# Nanobody mutations against a molybdate transport regulator

The binder, a nanobody, covers a largely helical surface of the molybdate transport system regulatory protein from Pseudomonadota. Aromatic and aliphatic side chains lie there among charged ones, bordered by strands and loops.

Target sequence: MPDHPRLTPRLRLKLDQDIALGPGKAQLLEAIADSHSISAAAKHLGMSYRRAWLLVDTMNQCFRNPLVQTATGGRQGGGAELSELGHHVLGLYRRYEQRLLNCPELGELEQLIQPGSSDTLHKTQTE

Starting binder sequence: EVQLVESGGGVVQPGGSLRLSCAASGFSISNYAMYWYRQAAGIERELIASIGRNGMQNYVDSVKGRFTISRDNSENTMYLQMNSLRAEDTGLYYCAAEYLRGDVDTEYWGQGTLVTVSS

The two are predicted to dock like this:
Amino acid sequence: MPDHPRLTPRLRLKLDQDIALGPGKAQLLEAIADSHSISAAAKHLGMSYRRAWLLVDTMNQCFRNPLVQTATGGRQGGGAELSELGHHVLGLYRRYEQRLLNCPELGELEQLIQPGSSDTLHKTQTE
Amino acid sequence: EVQLVESGGGVVQPGGSLRLSCAASGFSISNYAMYWYRQAAGIERELIASIGRNGMQNYVDSVKGRFTISRDNSENTMYLQMNSLRAEDTGLYYCAAEYLRGDVDTEYWGQGTLVTVSS
Repeated sequence: MPDHPRLTPRLRLKLDQDIALGPGKAQLLEAIADSHSISAAAKHLGMSYRRAWLLVDTMNQCFRNPLVQTATGGRQGGGAELSELGHHVLGLYRRYEQRLLNCPELGELEQLIQPGSSDTLHKTQTE
Repeated sequence: EVQLVESGGGVVQPGGSLRLSCAASGFSISNYAMYWYRQAAGIERELIASIGRNGMQNYVDSVKGRFTISRDNSENTMYLQMNSLRAEDTGLYYCAAEYLRGDVDTEYWGQGTLVTVSS
């Protein structure tokens, strides 16, 4: 068996036809928490500002209250933070994701996949 | 037929004000994130303001404190209140609407309204 996992779970939580949260959206929430700016978070993650804004808008519609809000102090534009709900939701998502990674069934599935070609480390970025 | 139609552009003195409107037909803006873009001569179109479905707003630094984006879902119209106008604000102003449903991204654009700030 290779020394690194070949099966990567991708936890996506759907609300009806919308994706409320997933790996990309969780990364965006973390980047906003770190930078206090949607623009800076987008740049860090290599996505356009408009894309980041749309992901934020979508998440904010999926939950009872917004996950991302204007930063404290009333600054216009550029200032953003996670709400208290945003931090809580992100925490729940990451703990759920960790349980998936530790699931014994994943280990069993790993033993059933085809033998890989060599050098799985050379795989390009996933979508 | 789906359309976004901007209006309210015109000629104004520096320091003046204008209110732009973006009226939607053929769809409800209540399901869309909304944007204002500006294009000056020789410059790429730039995003200047955005408003989410929950009313969260964002602005580029050059317009902060002077411009206010708003939306009225019952009138199916978005607005841009522009105060303290400067010569640098001269350009063609576009509205846009965007909606992400699952992995499908739907986007509409208006044709623009001209704002001229004469020195």

All structures and outcomes here are computed predictions, untested by experiment. Numbering runs sequentially along each chain rather than following an antibody scheme. Each design is built on and compared with the template, the best design so far.

## Design 1: Q57A

Binder Gln57, in CDR2, grazes target Trp53. Is the Q57A variant predicted to be the better binder here?

Result: No, predicted worse. No reliable pose emerges, and so light a contact does not explain the loss.

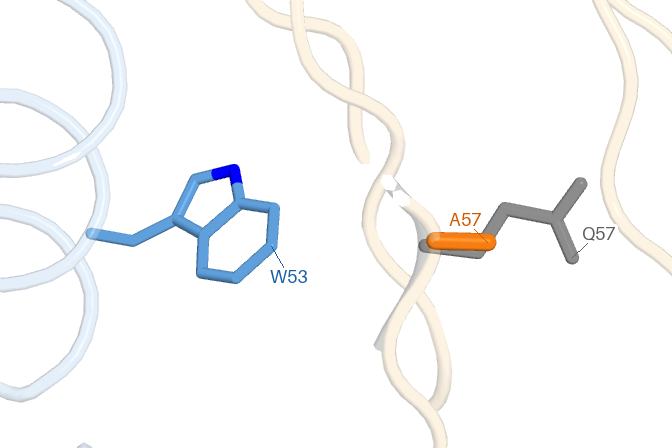
Q57A beside target Trp53, with the old side chain gray, the new one orange and target residues blue. Throughout, dashed lines are the polar contacts of just the one model drawn; some don't hold up in repeat predictions, and the text doesn't count them.

## Design 2: G52S

Binder Gly52, in CDR2, lightly touches target Trp53 and Asp57. Gain, loss or no change from G52S?

Result: A predicted loss. The binder's placement becomes uncertain; a side chain here may be hard to accommodate in this template.

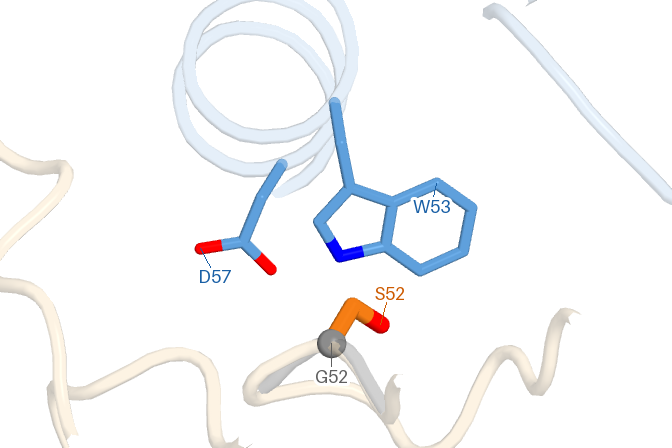
G52S overlaid on the template's pose, with target Trp53 and Asp57.

## Design 3: Y35L, Y59F and E98K

Binder Tyr35 (CDR1) rests against target Arg50 and Trp53, while binder Tyr59 (CDR2) has no lasting contact. Binder Glu98 (CDR3) forms a salt bridge with target Arg50 and meets target Leu54. Is this variant expected to bind worse?

Result: Yes, predicted worse. It has no dependable pose. Lysine may repel target Arg50, but no mutation is tested separately.

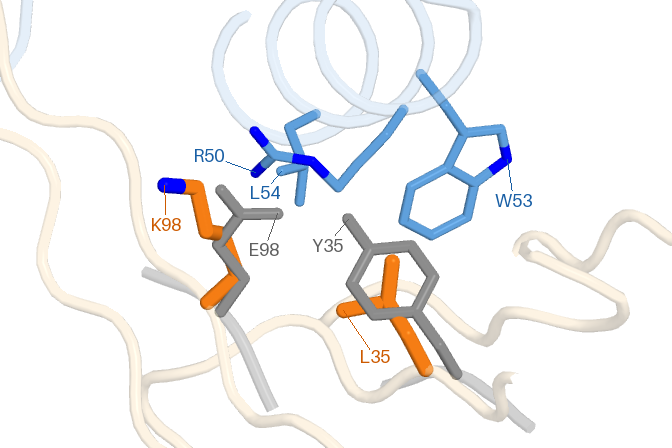
E98K and Y35L with target Arg50, Trp53 and Leu54.

## Design 4: A33W, Y59H and A96Q

Binder Ala33 (CDR1) brushes target Trp53, Leu54 and Asp57, and binder Ala96 (CDR3) just reaches target Arg50. Binder Tyr59 has no steady partner. Is this variant predicted to be the better binder?

Result: No, predicted worse. Its pose is unresolved. Two larger side chains could crowd the interface, though the cause is not isolated.

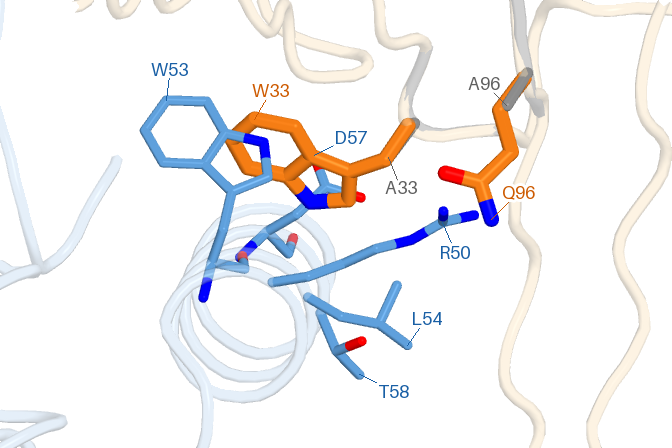
A33W and A96Q overlaid on the template's pose, with target Arg50, Trp53, Leu54 and Asp57.

## Design 5: R53A

Binder Arg53, in CDR2, lies against target Asp57 and Gln61, holding the aspartate through a salt bridge and a backbone hydrogen bond. Gain, loss or no change from R53A?

Result: A predicted loss. The variant cannot be placed reliably, probably because alanine lacks arginine's charge and reach.

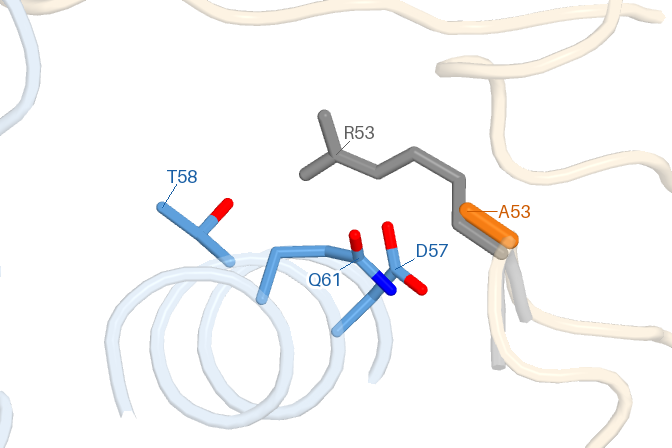
R53A overlaid on the template's pose, with target Asp57, Thr58 and Gln61.

## Design 6: Y99R

Binder Tyr99, in CDR3, makes no consistent target contact. Is the Y99R variant expected to bind worse?

Result: No, predicted far better, and it becomes the template. The arginine only skims target Leu54, so direct contacts leave this large gain unexplained.

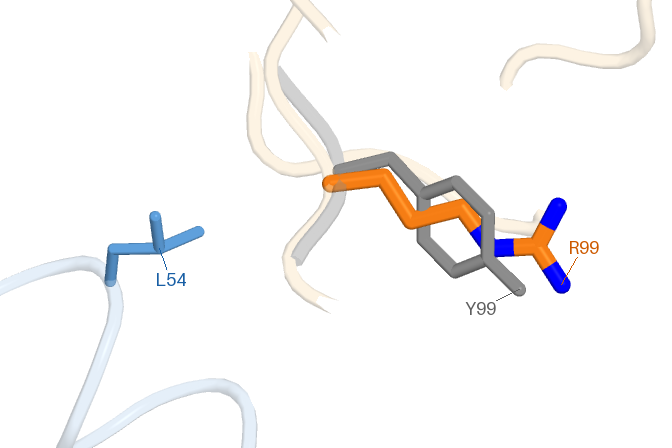
Y99R with target Leu54.

## Design 7: N54V, R101L and G102M

Binder Asn54 (CDR2) grazes target Asp57, Asn60, Gln61 and Pro66. In CDR3, binder Arg101 hydrogen-bonds to target Gln17 and forms a salt bridge with target Asp18, while binder Gly102 pairs backbone to backbone with that glutamine. Is this variant predicted to be the better binder?

Result: No, predicted far worse. No trustworthy pose remains. Disrupting CDR3's polar contacts is a plausible cause, but the three effects cannot be separated.

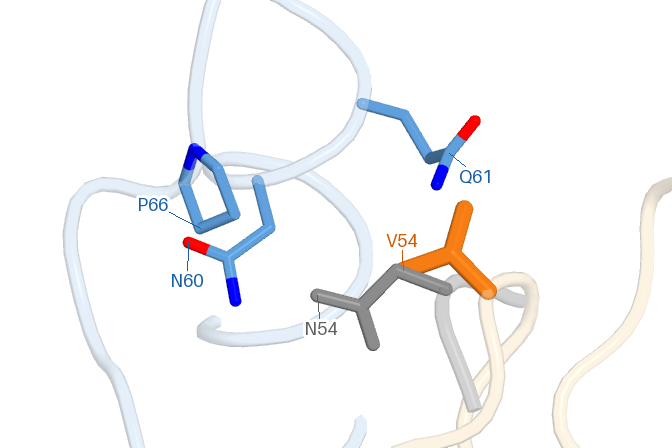
N54V overlaid on the template's pose, with target Asn60, Gln61 and Pro66.

## Design 8: D105T

Binder Asp105, in CDR3, lightly contacts target Arg51 and Leu54. Gain, loss or no change from D105T?

Result: A predicted gain, and D105T joins Y99R in the template. Threonine keeps the same faint contacts, which offer no explanation.

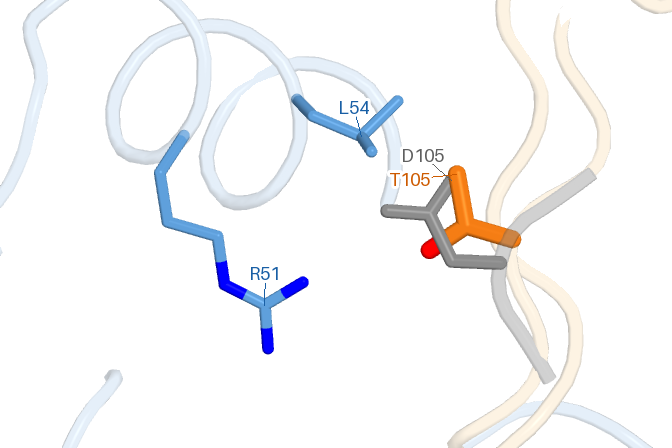
D105T with target Arg51 and Leu54.

## Design 9: N54A

Binder Asn54 now brushes target Asn60, Gln61 and Pro66. Is the N54A variant predicted to be the better binder?

Result: No, predicted worse. Alanine just reaches target Asp57 and Gln61, and binder Asn58 stops packing against target Tyr49. Binder Asn54 may therefore help position CDR2.

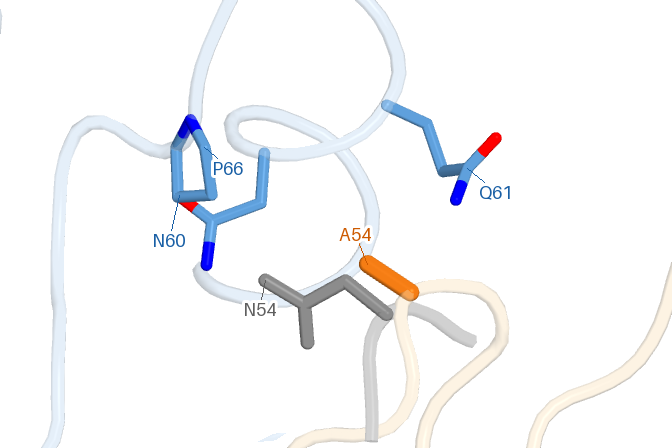
N54A with target Asn60, Gln61 and Pro66.

## Design 10: R53K

Binder Arg53 still pairs with target Asp57 and leans on target Gln61. Is the R53K variant expected to bind worse?

Result: Yes, predicted worse. Lysine keeps the same kinds of contact, including the salt bridge. Arginine's broad, flat guanidinium group may engage the aspartate better.

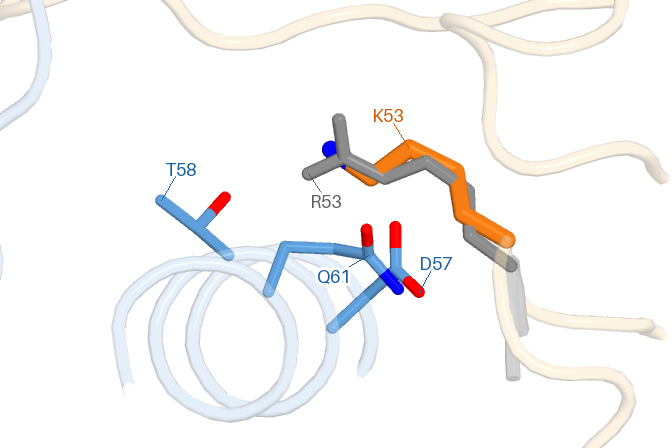
R53K with target Asp57, Thr58 and Gln61.

## Design 11: A33V, G52S and N58L

Binder Ala33 now rests on target Asp57, and binder Gly52 skims target Trp53 and Asp57. Binder Asn58 (CDR2) lies against target Tyr49 and Trp53, hydrogen-bonding to the tyrosine. Gain, loss or no change from these mutations?

Result: A predicted gain, and all three enter the template. Valine packs against target Leu54 and Asp57, and serine against target Trp53 and Asp57. Leucine keeps both aromatic partners without the hydrogen bond, while binder Leu47 loses its packing with target Tyr49.

Fuller packing along the helix may explain the gain. G52S alone is unfavorable in Design 2, so its effect may depend on its neighbors or be outweighed here.

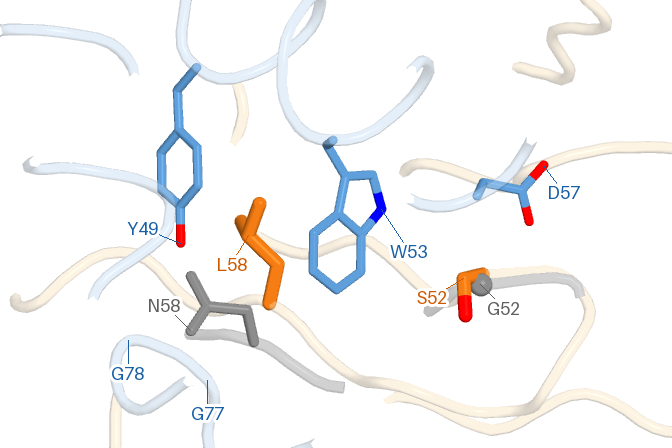
N58L and G52S with target Tyr49, Trp53 and Asp57.

## Design 12: Y35W, R53T and G55I

Binder Tyr35 meets target Arg50 and Trp53, binder Arg53 pairs with target Asp57, and binder Gly55 (CDR2) has no stable contact. Is this variant predicted to be the better binder?

Result: No, predicted worse. Tryptophan keeps tyrosine's partners, and isoleucine finds none. Threonine hydrogen-bonds to target Asp57, but the salt bridge disappears, as does binder Ser52's packing there. A looser hold on that aspartate fits Design 5, although any of the three mutations could contribute.

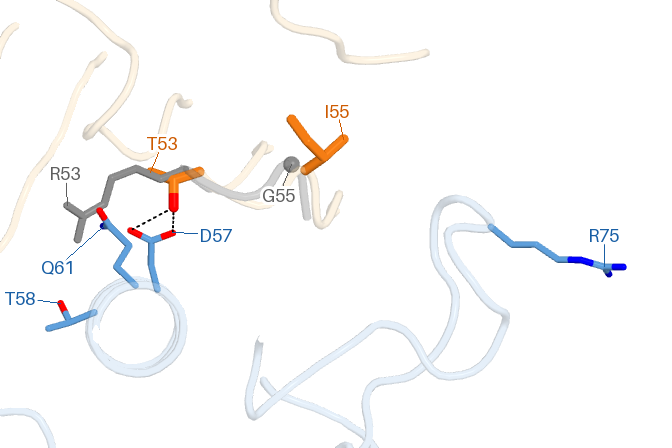
R53T and G55I with target Asp57, Thr58, Gln61 and Arg75.

## Design 13: V33A

Binder Val33 sits against target Leu54 and Asp57. Gain, loss or no change from V33A?

Result: A large predicted loss. Alanine only grazes target Trp53 and Asp57. Added packing of binder Leu47 on target Tyr49 and binder Glu98 on target Arg50 does not compensate. This reversal isolates valine's importance in this template, where its branched side chain probably fills a gap.

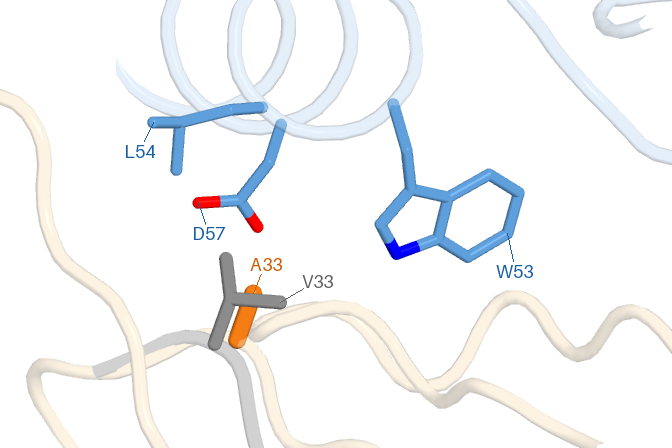
V33A with target Trp53, Leu54 and Asp57.

## Design 14: Q57A

In the current template, binder Gln57 still brushes target Trp53. Is the Q57A variant expected to bind worse here?

Result: Yes, predicted worse. Alanine lightly touches target Thr70, and binder Leu47 regains target Tyr49. As in Design 1, the contacts give no clear reason.

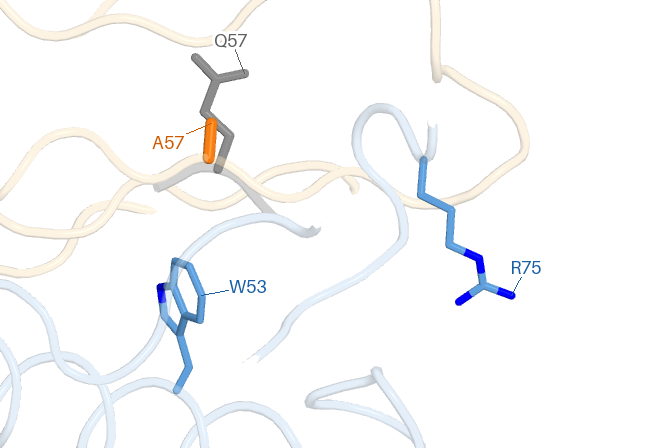
Q57A with target Trp53 and Arg75.

## Design 15: S50N

Binder Ser50, in CDR2, nestles against target Trp53 and hydrogen-bonds to it. Is the S50N variant predicted to be the better binder?

Result: No, predicted worse. Asparagine keeps the packing but not the hydrogen bond, and binder Tyr35 stops packing against that tryptophan. Binder Leu47 and Glu98 gain packing with target Tyr49 and Arg50, respectively. The larger side chain probably disturbs the fit around the tryptophan.

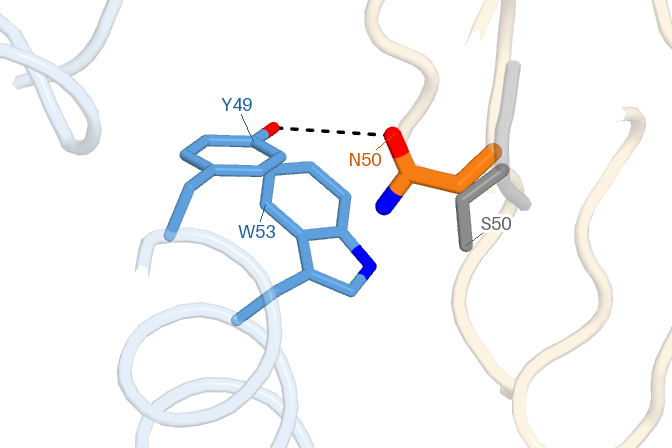
S50N with target Tyr49 and Trp53.

## The final design: A33V, G52S, N58L, Y99R and D105T

Design 11 is the best overall. It has a confidently modelled interface and is predicted to bind far better than the start.

Final binder sequence: EVQLVESGGGVVQPGGSLRLSCAASGFSISNYVMYWYRQAAGIERELIASISRNGMQLYVDSVKGRFTISRDNSENTMYLQMNSLRAEDTGLYYCAAERLRGDVTTEYWGQGTLVTVSS

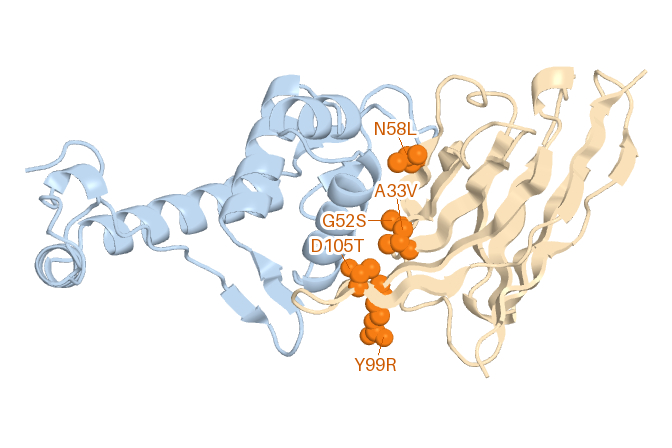
The final complex, with the target pale blue, the binder pale orange and side chains that differ from the start as orange spheres.

## What this target wants from a binder

The predictions favor close packing around target Tyr49, Trp53, Leu54 and Asp57. On the binder, they prefer a branched valine at 33, a small hydrogen-bonding serine at 50 and arginine at 53. Binder Tyr35, Ser52, Met56, Leu58 and Leu100 complete this surface.

Polar contacts surround it in the model. Binder Glu98 and Glu107 form salt bridges with target Arg50, which also hydrogen-bonds to binder Tyr37. Binder Asp103 pairs with target Arg12, and binder Gly102 with the backbone of target Gln17. Binder Arg99, Thr105, Asn54 and Gln57 are favored despite little direct contact.

The predictions argue against shrinking binder positions 33, 54 or 57 to alanine, enlarging Ser50 to asparagine, or replacing Arg53, even with lysine. Less certainly, because these changes appear only in combinations, they disfavor tryptophan at binder position 33, a positive charge at 98 and hydrophobic replacements at 101 and 102.